# An Edge Strand and Its Phenylalanine: Binder Recognition on a Lamin Tail Domain

The surface covered here is the exposed edge of a β-strand near the end of the target's chain, together with the loop that follows it and a patch of a neighbouring strand. It offers three things to a binder: backbone groups free to pair with another strand, a prominent phenylalanine, and a scatter of charged side chains. The target is the lamin tail domain-containing protein from *Clostridium algidicarnis*, and the binder is a minibinder of 82 residues. Everything described below, structures and effects on binding alike, is the expectation of a prediction model, not a measurement, and real binding may differ.

Target sequence: MITFNTDPDKNDTIVSEIEILSVDLEKEIVEIKNNSGKDVEMKGWKIISTEGNQSYAFSSFILKANSTVYITSGKDAKEDGLSYLKWTTGYIWNNSGDTAELYDSKENLILRHFEVRFVSRED

Starting binder sequence: SLLMFLKLSIRSPDGTESAIVTVESDDPEFFREKSLESIEIIKKQFKLLGAENVNVTVKVIKNGKETIRNYTLEEFEKLVKQ

The two are predicted to dock like this:
Amino acid sequence: MITFNTDPDKNDTIVSEIEILSVDLEKEIVEIKNNSGKDVEMKGWKIISTEGNQSYAFSSFILKANSTVYITSGKDAKEDGLSYLKWTTGYIWNNSGDTAELYDSKENLILRHFEVRFVSRED
Amino acid sequence: SLLMFLKLSIRSPDGTESAIVTVESDDPEFFREKSLESIEIIKKQFKLLGAENVNVTVKVIKNGKETIRNYTLEEFEKLVKQ
Repeated sequence: MITFNTDPDKNDTIVSEIEILSVDLEKEIVEIKNNSGKDVEMKGWKIISTEGNQSYAFSSFILKANSTVYITSGKDAKEDGLSYLKWTTGYIWNNSGDTAELYDSKENLILRHFEVRFVSRED
Repeated sequence: SLLMFLKLSIRSPDGTESAIVTVESDDPEFFREKSLESIEIIKKQFKLLGAENVNVTVKVIKNGKETIRNYTLEEFEKLVKQ
């Protein structure tokens, strides 16, 4: 995210090579981006929902340089093997707040991401 | 029509921890109340993560017209409390 404080010197943002961009707790979608210039093999990496202590283990999947993948759960979960990977049709994420942890294939904790969403709208 | 979005985001200095709080609403009263709550949540997370900056983005869609503005947390807090 770039702030528009209209100061160009504040455009420097610290971004890890692999980033959890968001966890949409309502839609049950985890957004993961590869910010490095290299493709990353994700086999054996895991995502954990800490509130429910539930995990998703990646099968063979290459997250290409500068690309994003969506890990989906719940009734609208889908799989295309390209940008969308299906965890489960069950609901994983606590809508009142949850933390996602990402582990590499050697079970090293890579990232921890906390999210809260407040939503009130008519469809 | 009116739809409002707030996103507050922070990241630890080493990039390994992050937090995001969002508000989405077509109700100005809900949006203001939850924006105030979101500010307090992000302040707590800011201390916990040892963050250095808060990114604050507001998007408003009014009658099909979208505007996006970024603020400092201080500017946004003043705006919400007036």

On the target, the edge strand runs from I110 to S120 and leads into R121 and E122. E19 and L21 lie on the neighbouring strand, with I14 and S16 in a loop nearby. The binder lays its own strand 2, roughly E17 to S25, along the edge strand, and backbone hydrogen bonds join the two from R112 to S120. Around this seam, binder E17 forms a salt bridge with target R112, binder E24 with target R121, and binder R11 with target E19. Binder helix 1 crosses above, where F30, K34, E37 and I41 all rest against target F118. This starting design is the first template.

## Trial 1: T22E

Bottom line on T22E: binding is predicted to be unaffected. The template keeps its threonine.

T22 lies in the middle of binder strand 2, where its backbone pairs with target V116 and F118. That pairing survives the replacement. The new glutamate lies against target R117, an oppositely charged neighbour, but also comes close to target E115, which carries the same charge. These opposing influences may roughly cancel. The backbone of binder G15 also gains a hydrogen bond to target S16, with no predicted benefit overall.

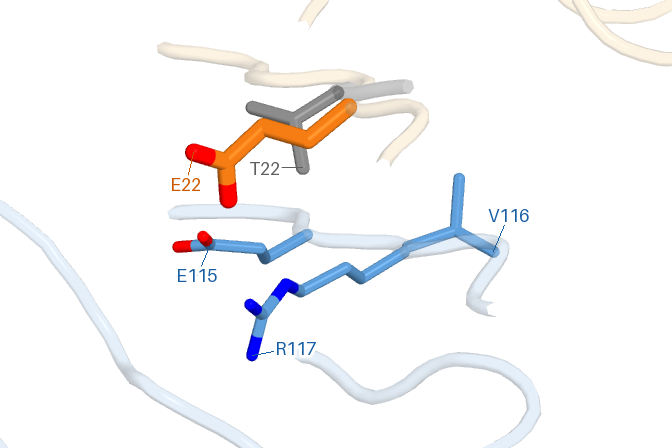
T22E in close-up, with the old side chain gray, the new one orange, and target residues E115, V116 and R117 blue. In every panel, a dashed line is a polar contact in that particular model; some don't hold up in repeat predictions, and the text doesn't count them.

## Trial 2: K7R

Applied to this binder, K7R is predicted to be neutral for binding the target, and the template is unchanged.

K7 is on binder strand 1, away from the seam, and has no lasting contact with the target. Arginine in its place has none either. The replacement preserves the positive charge, so a small effect is unsurprising. The modelled placement of the binder does shift somewhat, and the contacts do not say why.

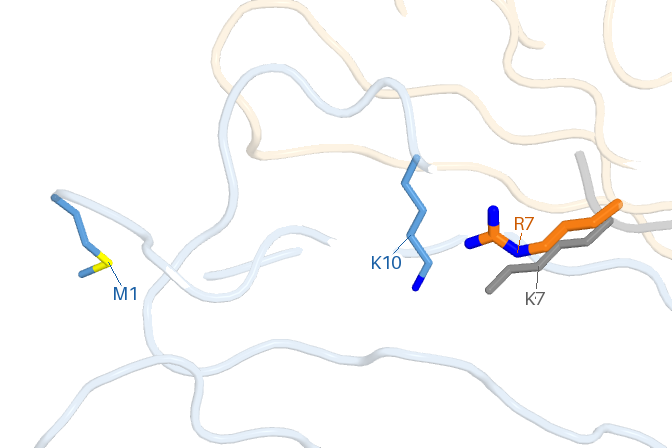
K7R in close-up, with target residues M1 and K10 shown.

## Trial 3: E17D

Honestly, the E17D mutant looks like a wash in the predictions. Glutamate remains in the template.

E17 opens binder strand 2 and forms a salt bridge with target R112. Aspartate carries the same negative charge on a side chain shorter by one carbon, and the modelled salt bridge persists. Keeping the charge is probably what matters here, since the shorter reach costs nothing visible.

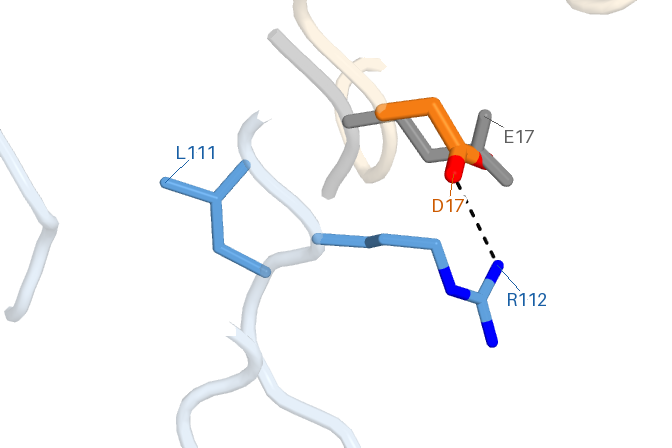
E17D in close-up, beside target residues L111 and R112.

## Trial 4: S25D

In the S25D variant, the binder's predicted hold on the target is unchanged, and the template stays as it was.

S25 is at the end of binder strand 2, where its side chain hydrogen-bonds to the backbone of target S120. Aspartate retains that bond and adds another to S120. Nearby, however, the model loses some contacts: binder L3 no longer rests on target R121, and binder E24 gives up both its packing on R121 and its backbone pairing with S120. The gain and the losses may offset each other.

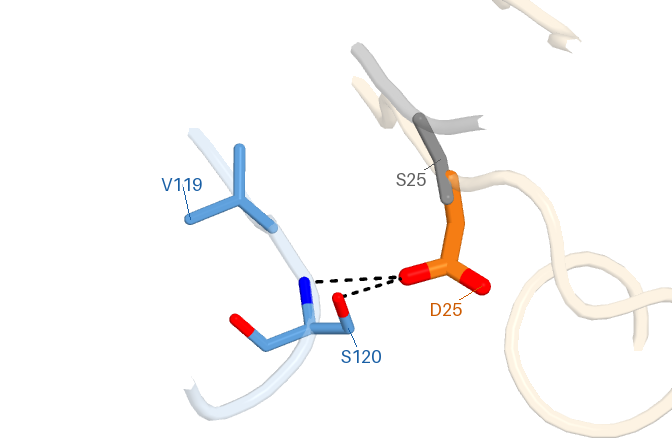
S25D in close-up, with target residues V119 and S120 shown.

## Trial 5: I20S

Following I20S, binding to the target is predicted to be enhanced. The replacement is carried forward, so the template now has serine at position 20.

I20 is in the centre of binder strand 2, its side chain lying against target H113 and E115 while its backbone pairs with F114 and V116. The backbone pairing is kept. What changes is the character of the side-chain contact: a greasy isoleucine against two polar residues gives way to a small hydroxyl that hydrogen-bonds to both H113 and E115. Binder T22, next door but one, also gains a hydrogen bond to target R117. The likely reason for the improvement is that a polar side chain suits these polar neighbours better than a hydrocarbon does.

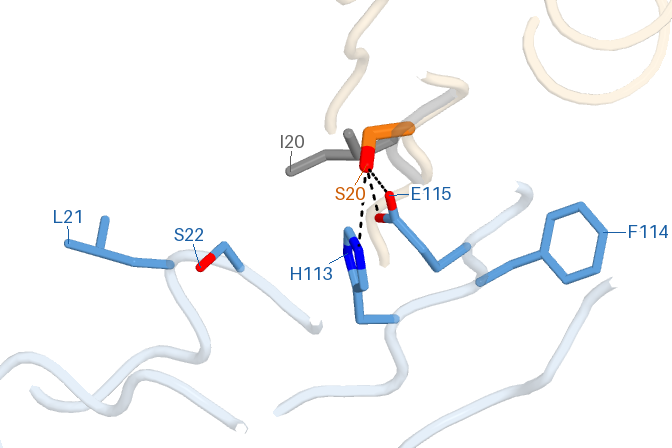
I20S in close-up, with target residues L21, S22, H113, F114 and E115 around the site.

## Trial 6: R11K

The effect of R11K on binding is predicted to be positive. This replacement is also carried forward, and the template now combines S20 with K11.

R11 is on binder strand 1, facing the neighbouring strand of the target, where it forms a salt bridge with E19. Lysine is also positively charged and forms the same salt bridge. The contacts therefore show that the charge pairing is maintained, but they do not explain why lysine should do better than arginine.

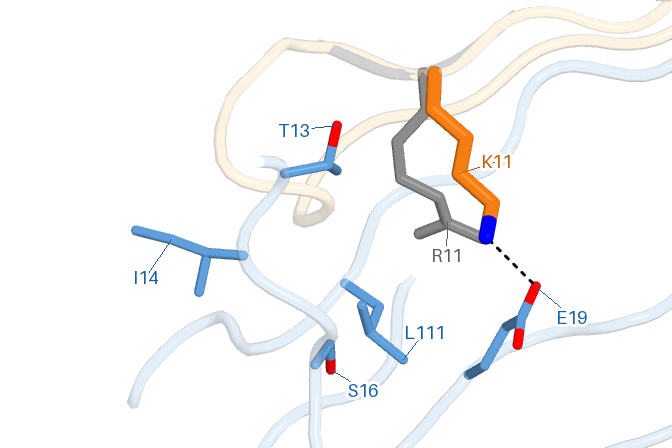
R11K in close-up, with target residues T13, I14, S16, E19 and L111 nearby.

## Trial 7: S18Q

Bottom line on S18Q: much poorer binding is predicted. Serine stays in the template.

S18 lies near the start of binder strand 2. Its backbone pairs with target R112 and F114, and its side chain hydrogen-bonds to H113. With glutamine, only the backbone pairing with F114 remains. The disturbance spreads: binder T16 loses its backbone bond with R112, E17 loses its salt bridge with R112, and K11 loses its salt bridge with E19. Binder I41 gains packing on target F114, which does not make up for this. Glutamine is polar like serine but considerably larger, so bulk is the probable difficulty.

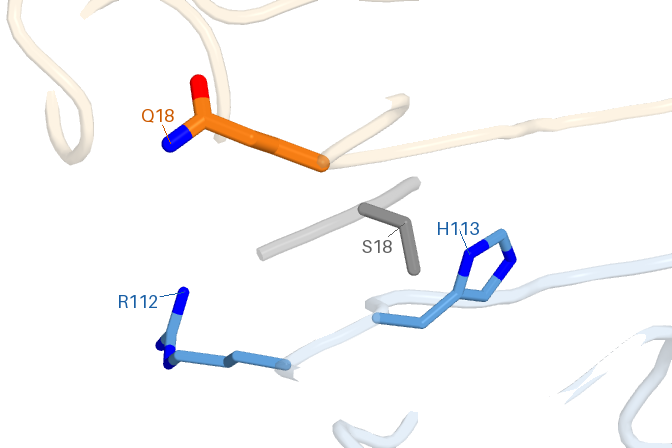
S18Q in close-up, with target residues R112 and H113 shown.

## Trial 8: V23F

Applied to this binder, V23F is predicted to be detrimental to binding the target, and the template keeps valine.

V23 is on the later half of binder strand 2 and rests against target F118. Phenylalanine rests there too, so the direct contact is preserved. The losses are next door: binder E24 no longer forms its backbone hydrogen bonds with F118 and S120, and binder L3 comes away from R121. Binder T22 gains a hydrogen bond to target E115. A plausible reading is that the larger ring fits poorly in this part of the seam and disturbs the strand pairing beside it.

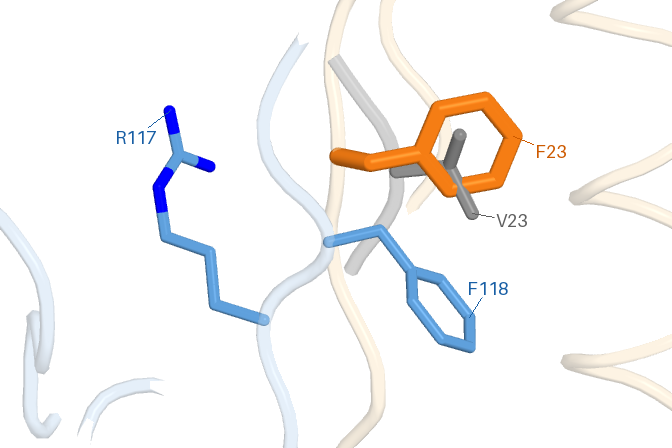
V23F in close-up, with target residues R117 and F118 shown.

## Trial 9: S20R

Honestly, the S20R mutant looks like a step backward by prediction. The template retains S20.

This trial returns to the serine introduced by I20S, which hydrogen-bonds to target H113 and E115. Arginine looks promising on paper: it forms a salt bridge with E115, hydrogen-bonds to the backbone of L21 and packs on S22, while the backbone pairing with F114 and V116 holds. Yet the bond to H113 is gone, and the predicted result is worse. Polarity alone is evidently not enough at this position; the small size of serine may matter as well.

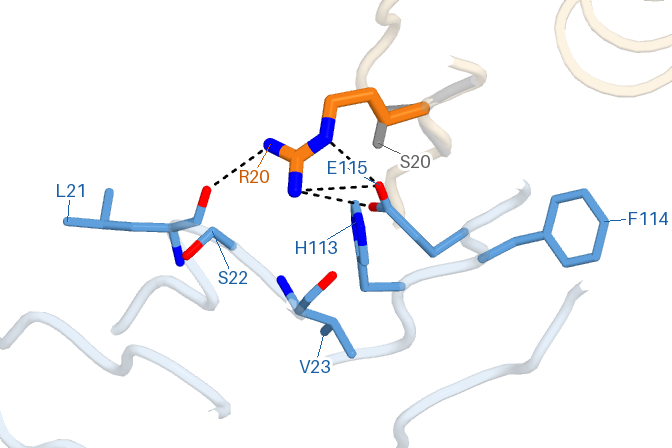
S20R in close-up, with target residues L21, S22, V23, H113, F114 and E115 shown.

## Trial 10: I68V

In the I68V variant, the binder's hold on the target is predicted to be unchanged, so isoleucine stays.

I68 is on binder strand 4, away from the interface, and neither it nor valine has a lasting contact with the target. The two side chains are both branched and greasy, differing by a single carbon. With no contact to alter and so mild a change, a neutral result is what one would expect.

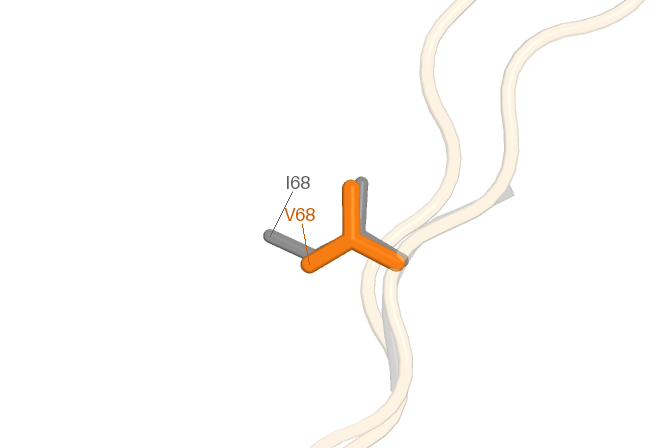
I68V in close-up, with no target residue close enough to be drawn.

## Trial 11: E52Q

Following E52Q, binding to the target is predicted to be unaltered, and the template keeps glutamate.

E52 is in a binder loop and has no lasting contact with the target. Glutamine is nearly the same size but uncharged, and it makes no contact either. Removing the negative charge here appears to have little consequence.

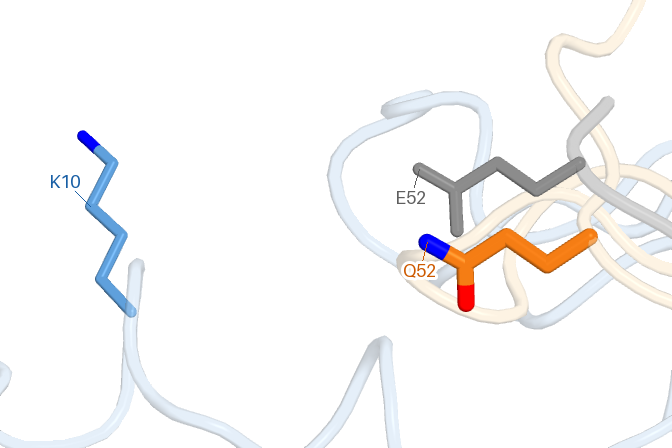
E52Q in close-up, with target residue K10 the nearest neighbour drawn.

## Trial 12: E52D

The effect of E52D on binding is predicted to be neutral. The template is again unchanged.

At the same loop position, aspartate keeps the charge and shortens the side chain. Like glutamate, it finds no lasting partner on the target. Together with E52Q, this suggests that neither the charge nor the exact length of the side chain counts for much here.

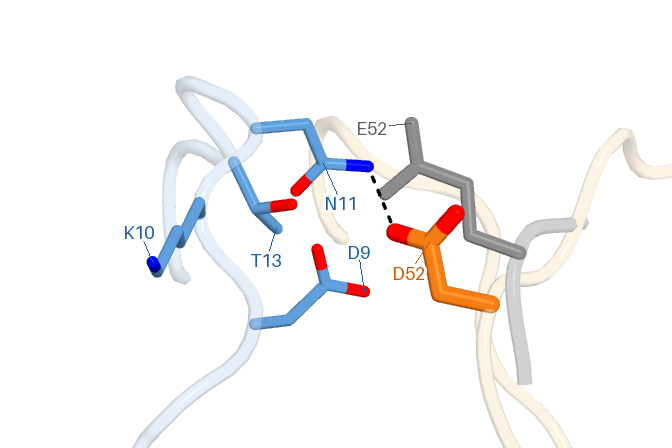
E52D in close-up, with target residues D9, K10, N11 and T13 in the vicinity.

## Trial 13: F30L

Bottom line on F30L: binding is predicted to be unaffected, and phenylalanine stays in the template.

F30 is near the start of binder helix 1, where its ring packs on target F118, V119 and S120. Leucine is smaller and not aromatic, and it keeps only the contact with S120. Such a loss might be expected to cost something, and the contacts do not show why it doesn't. One possibility is that F118 remains sufficiently covered by other binder side chains.

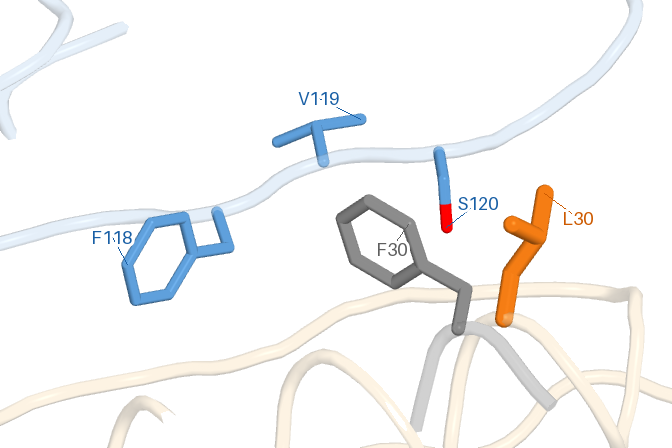
F30L in close-up, with target residues F118, V119 and S120 shown.

## Trial 14: E52L

Applied to this binder, E52L is predicted to be neutral for binding the target. Glutamate remains.

Here the loop position receives a greasy side chain, which does reach the target and packs on D12. Binder P13 gains backbone pairing with target I14, and the backbone of binder G15 gains a hydrogen bond to S16. Even so, no benefit is predicted. Leucine against a charged aspartate is a poor chemical match, which may be why the new contact adds little.

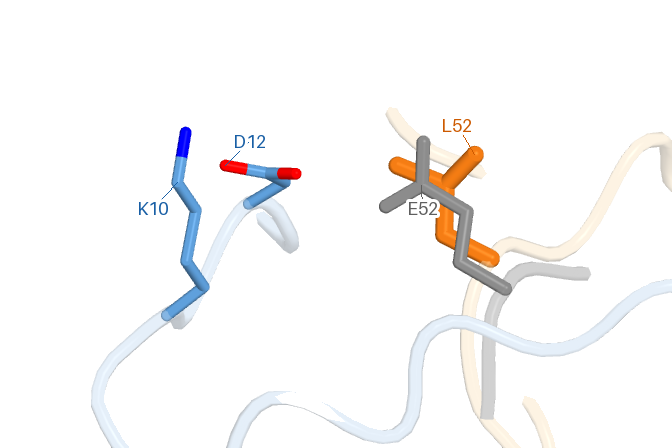
E52L in close-up, with target residues K10 and D12 shown.

## Trial 15: K34F

Honestly, the K34F mutant looks like a wash in the model, and the template keeps its lysine.

K34 is one turn along binder helix 1 from F30 and lies against target F118. Phenylalanine lies there as well. An aromatic side chain might seem the natural partner for another aromatic, but the lysine's long hydrocarbon chain may already cover this part of F118 adequately.

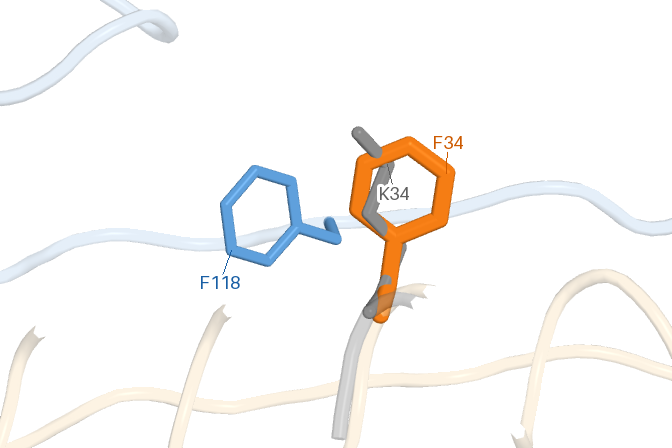
K34F in close-up, beside target residue F118.

## Trial 16: S20Y

In the S20Y variant, the binder's predicted hold on the target is far weaker. Serine stays at position 20.

Tyrosine keeps the backbone pairing with target F114 and V116, and its side chain packs on H113 and E115. What disappears are the hydrogen bonds that serine makes to those same two residues. Tyrosine has a hydroxyl too, but on a large aromatic ring. As with S20R, the likely problem is size.

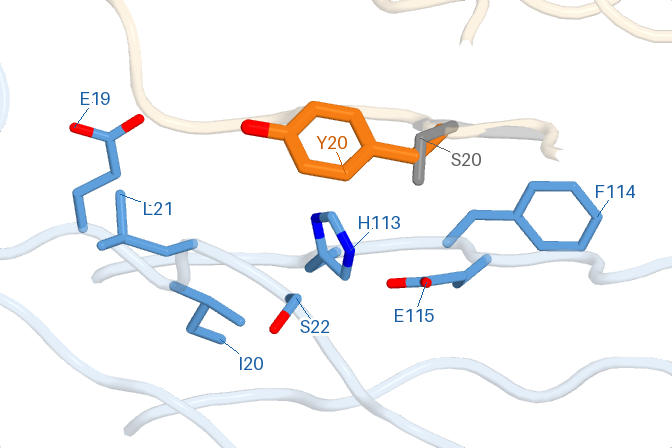
S20Y in close-up, with target residues E19, I20, L21, S22, H113, F114 and E115 shown.

## Trial 17: S38M

Following S38M, binding to the target is predicted to be strongly reduced, and the template keeps serine.

S38 is on the face of binder helix 1 that looks towards target F118, which it only grazes. Methionine packs firmly on V116 and F118, and binder S25 gains packing on S120. The cost appears on the strand: binder S20 loses its hydrogen bonds to H113 and E115, and V21 loses its contact with F118. The long side chain may take up room that the strand contacts need.

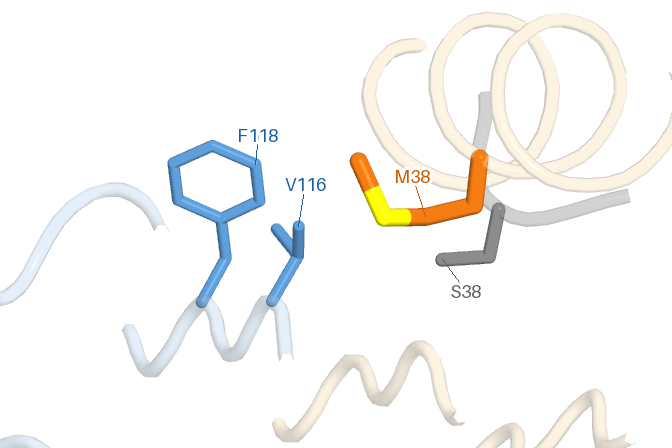
S38M in close-up, with target residues V116 and F118 shown.

## Trial 18: I41L

The effect of I41L on binding is predicted to be neutral, and isoleucine is retained.

I41 is further along binder helix 1 and packs on target F118. Leucine has the same number of carbons, is just as greasy, and packs on F118 as well. The like-for-like exchange plausibly explains the absence of any effect.

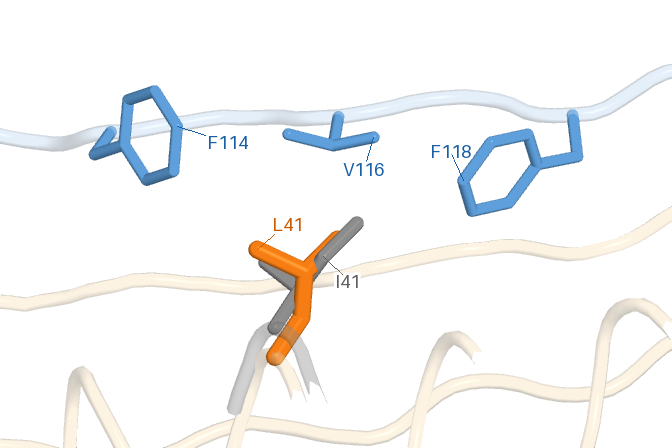
I41L in close-up, with target residues F114, V116 and F118 shown.

## The resulting design

The best design overall is the starting binder with I20S/R11K, and it is predicted to bind better than the start.

Final binder sequence: SLLMFLKLSIKSPDGTESASVTVESDDPEFFREKSLESIEIIKKQFKLLGAENVNVTVKVIKNGKETIRNYTLEEFEKLVKQ

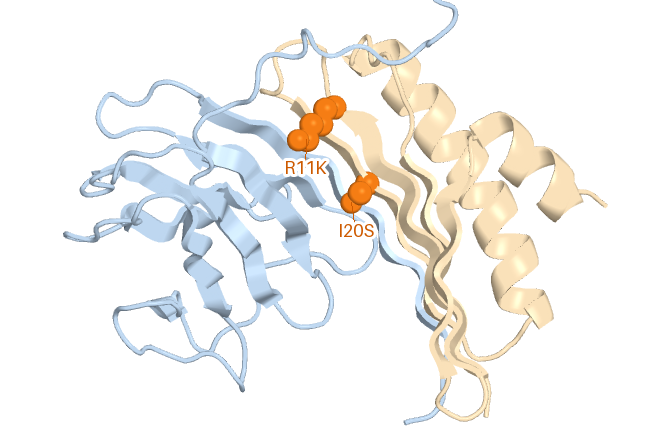
The whole final complex, with the target pale blue, the binder pale orange, and the side chains that differ from the start as orange spheres.

## What this target wants from a binder

The predictions favor a binder strand that pairs closely with the target's edge strand from R112 to S120, carrying side chains small enough to leave that pairing undisturbed. Position 20, facing target H113 and E115, carries the clearest lesson: small, polar serine is preferred to greasy isoleucine, and to the bulkier arginine and tyrosine. Position 18, which also meets H113, likewise favors serine over the larger glutamine. At position 23, valine is preferred to phenylalanine, although both touch F118.

Charge should complement the target. An acidic residue at position 17 suits R112, and glutamate or aspartate serves equally well. A basic residue at position 11 suits E19, with lysine favored over arginine for reasons the contacts leave open. The salt bridge from E24 to R121 looks sensible too, though no replacement tests it directly.

Over F118, the helix needs cover more than any particular side chain. Leucine is tolerated at positions 30 and 41, and phenylalanine at 34. Position 38 is the exception, where methionine is predicted to be costly and small serine is the safer choice. Positions 7, 52 and 68 lie outside the main interface, and the replacements tried there make little difference.

What to avoid, then, is bulk pushed into the seam between the strands, even when it brings a new contact. Several replacements here gain packing or a salt bridge of their own and are still predicted to bind less well, often with neighbouring contacts lost. A new contact is worth having only if the strand pairing and its small polar partners remain in place.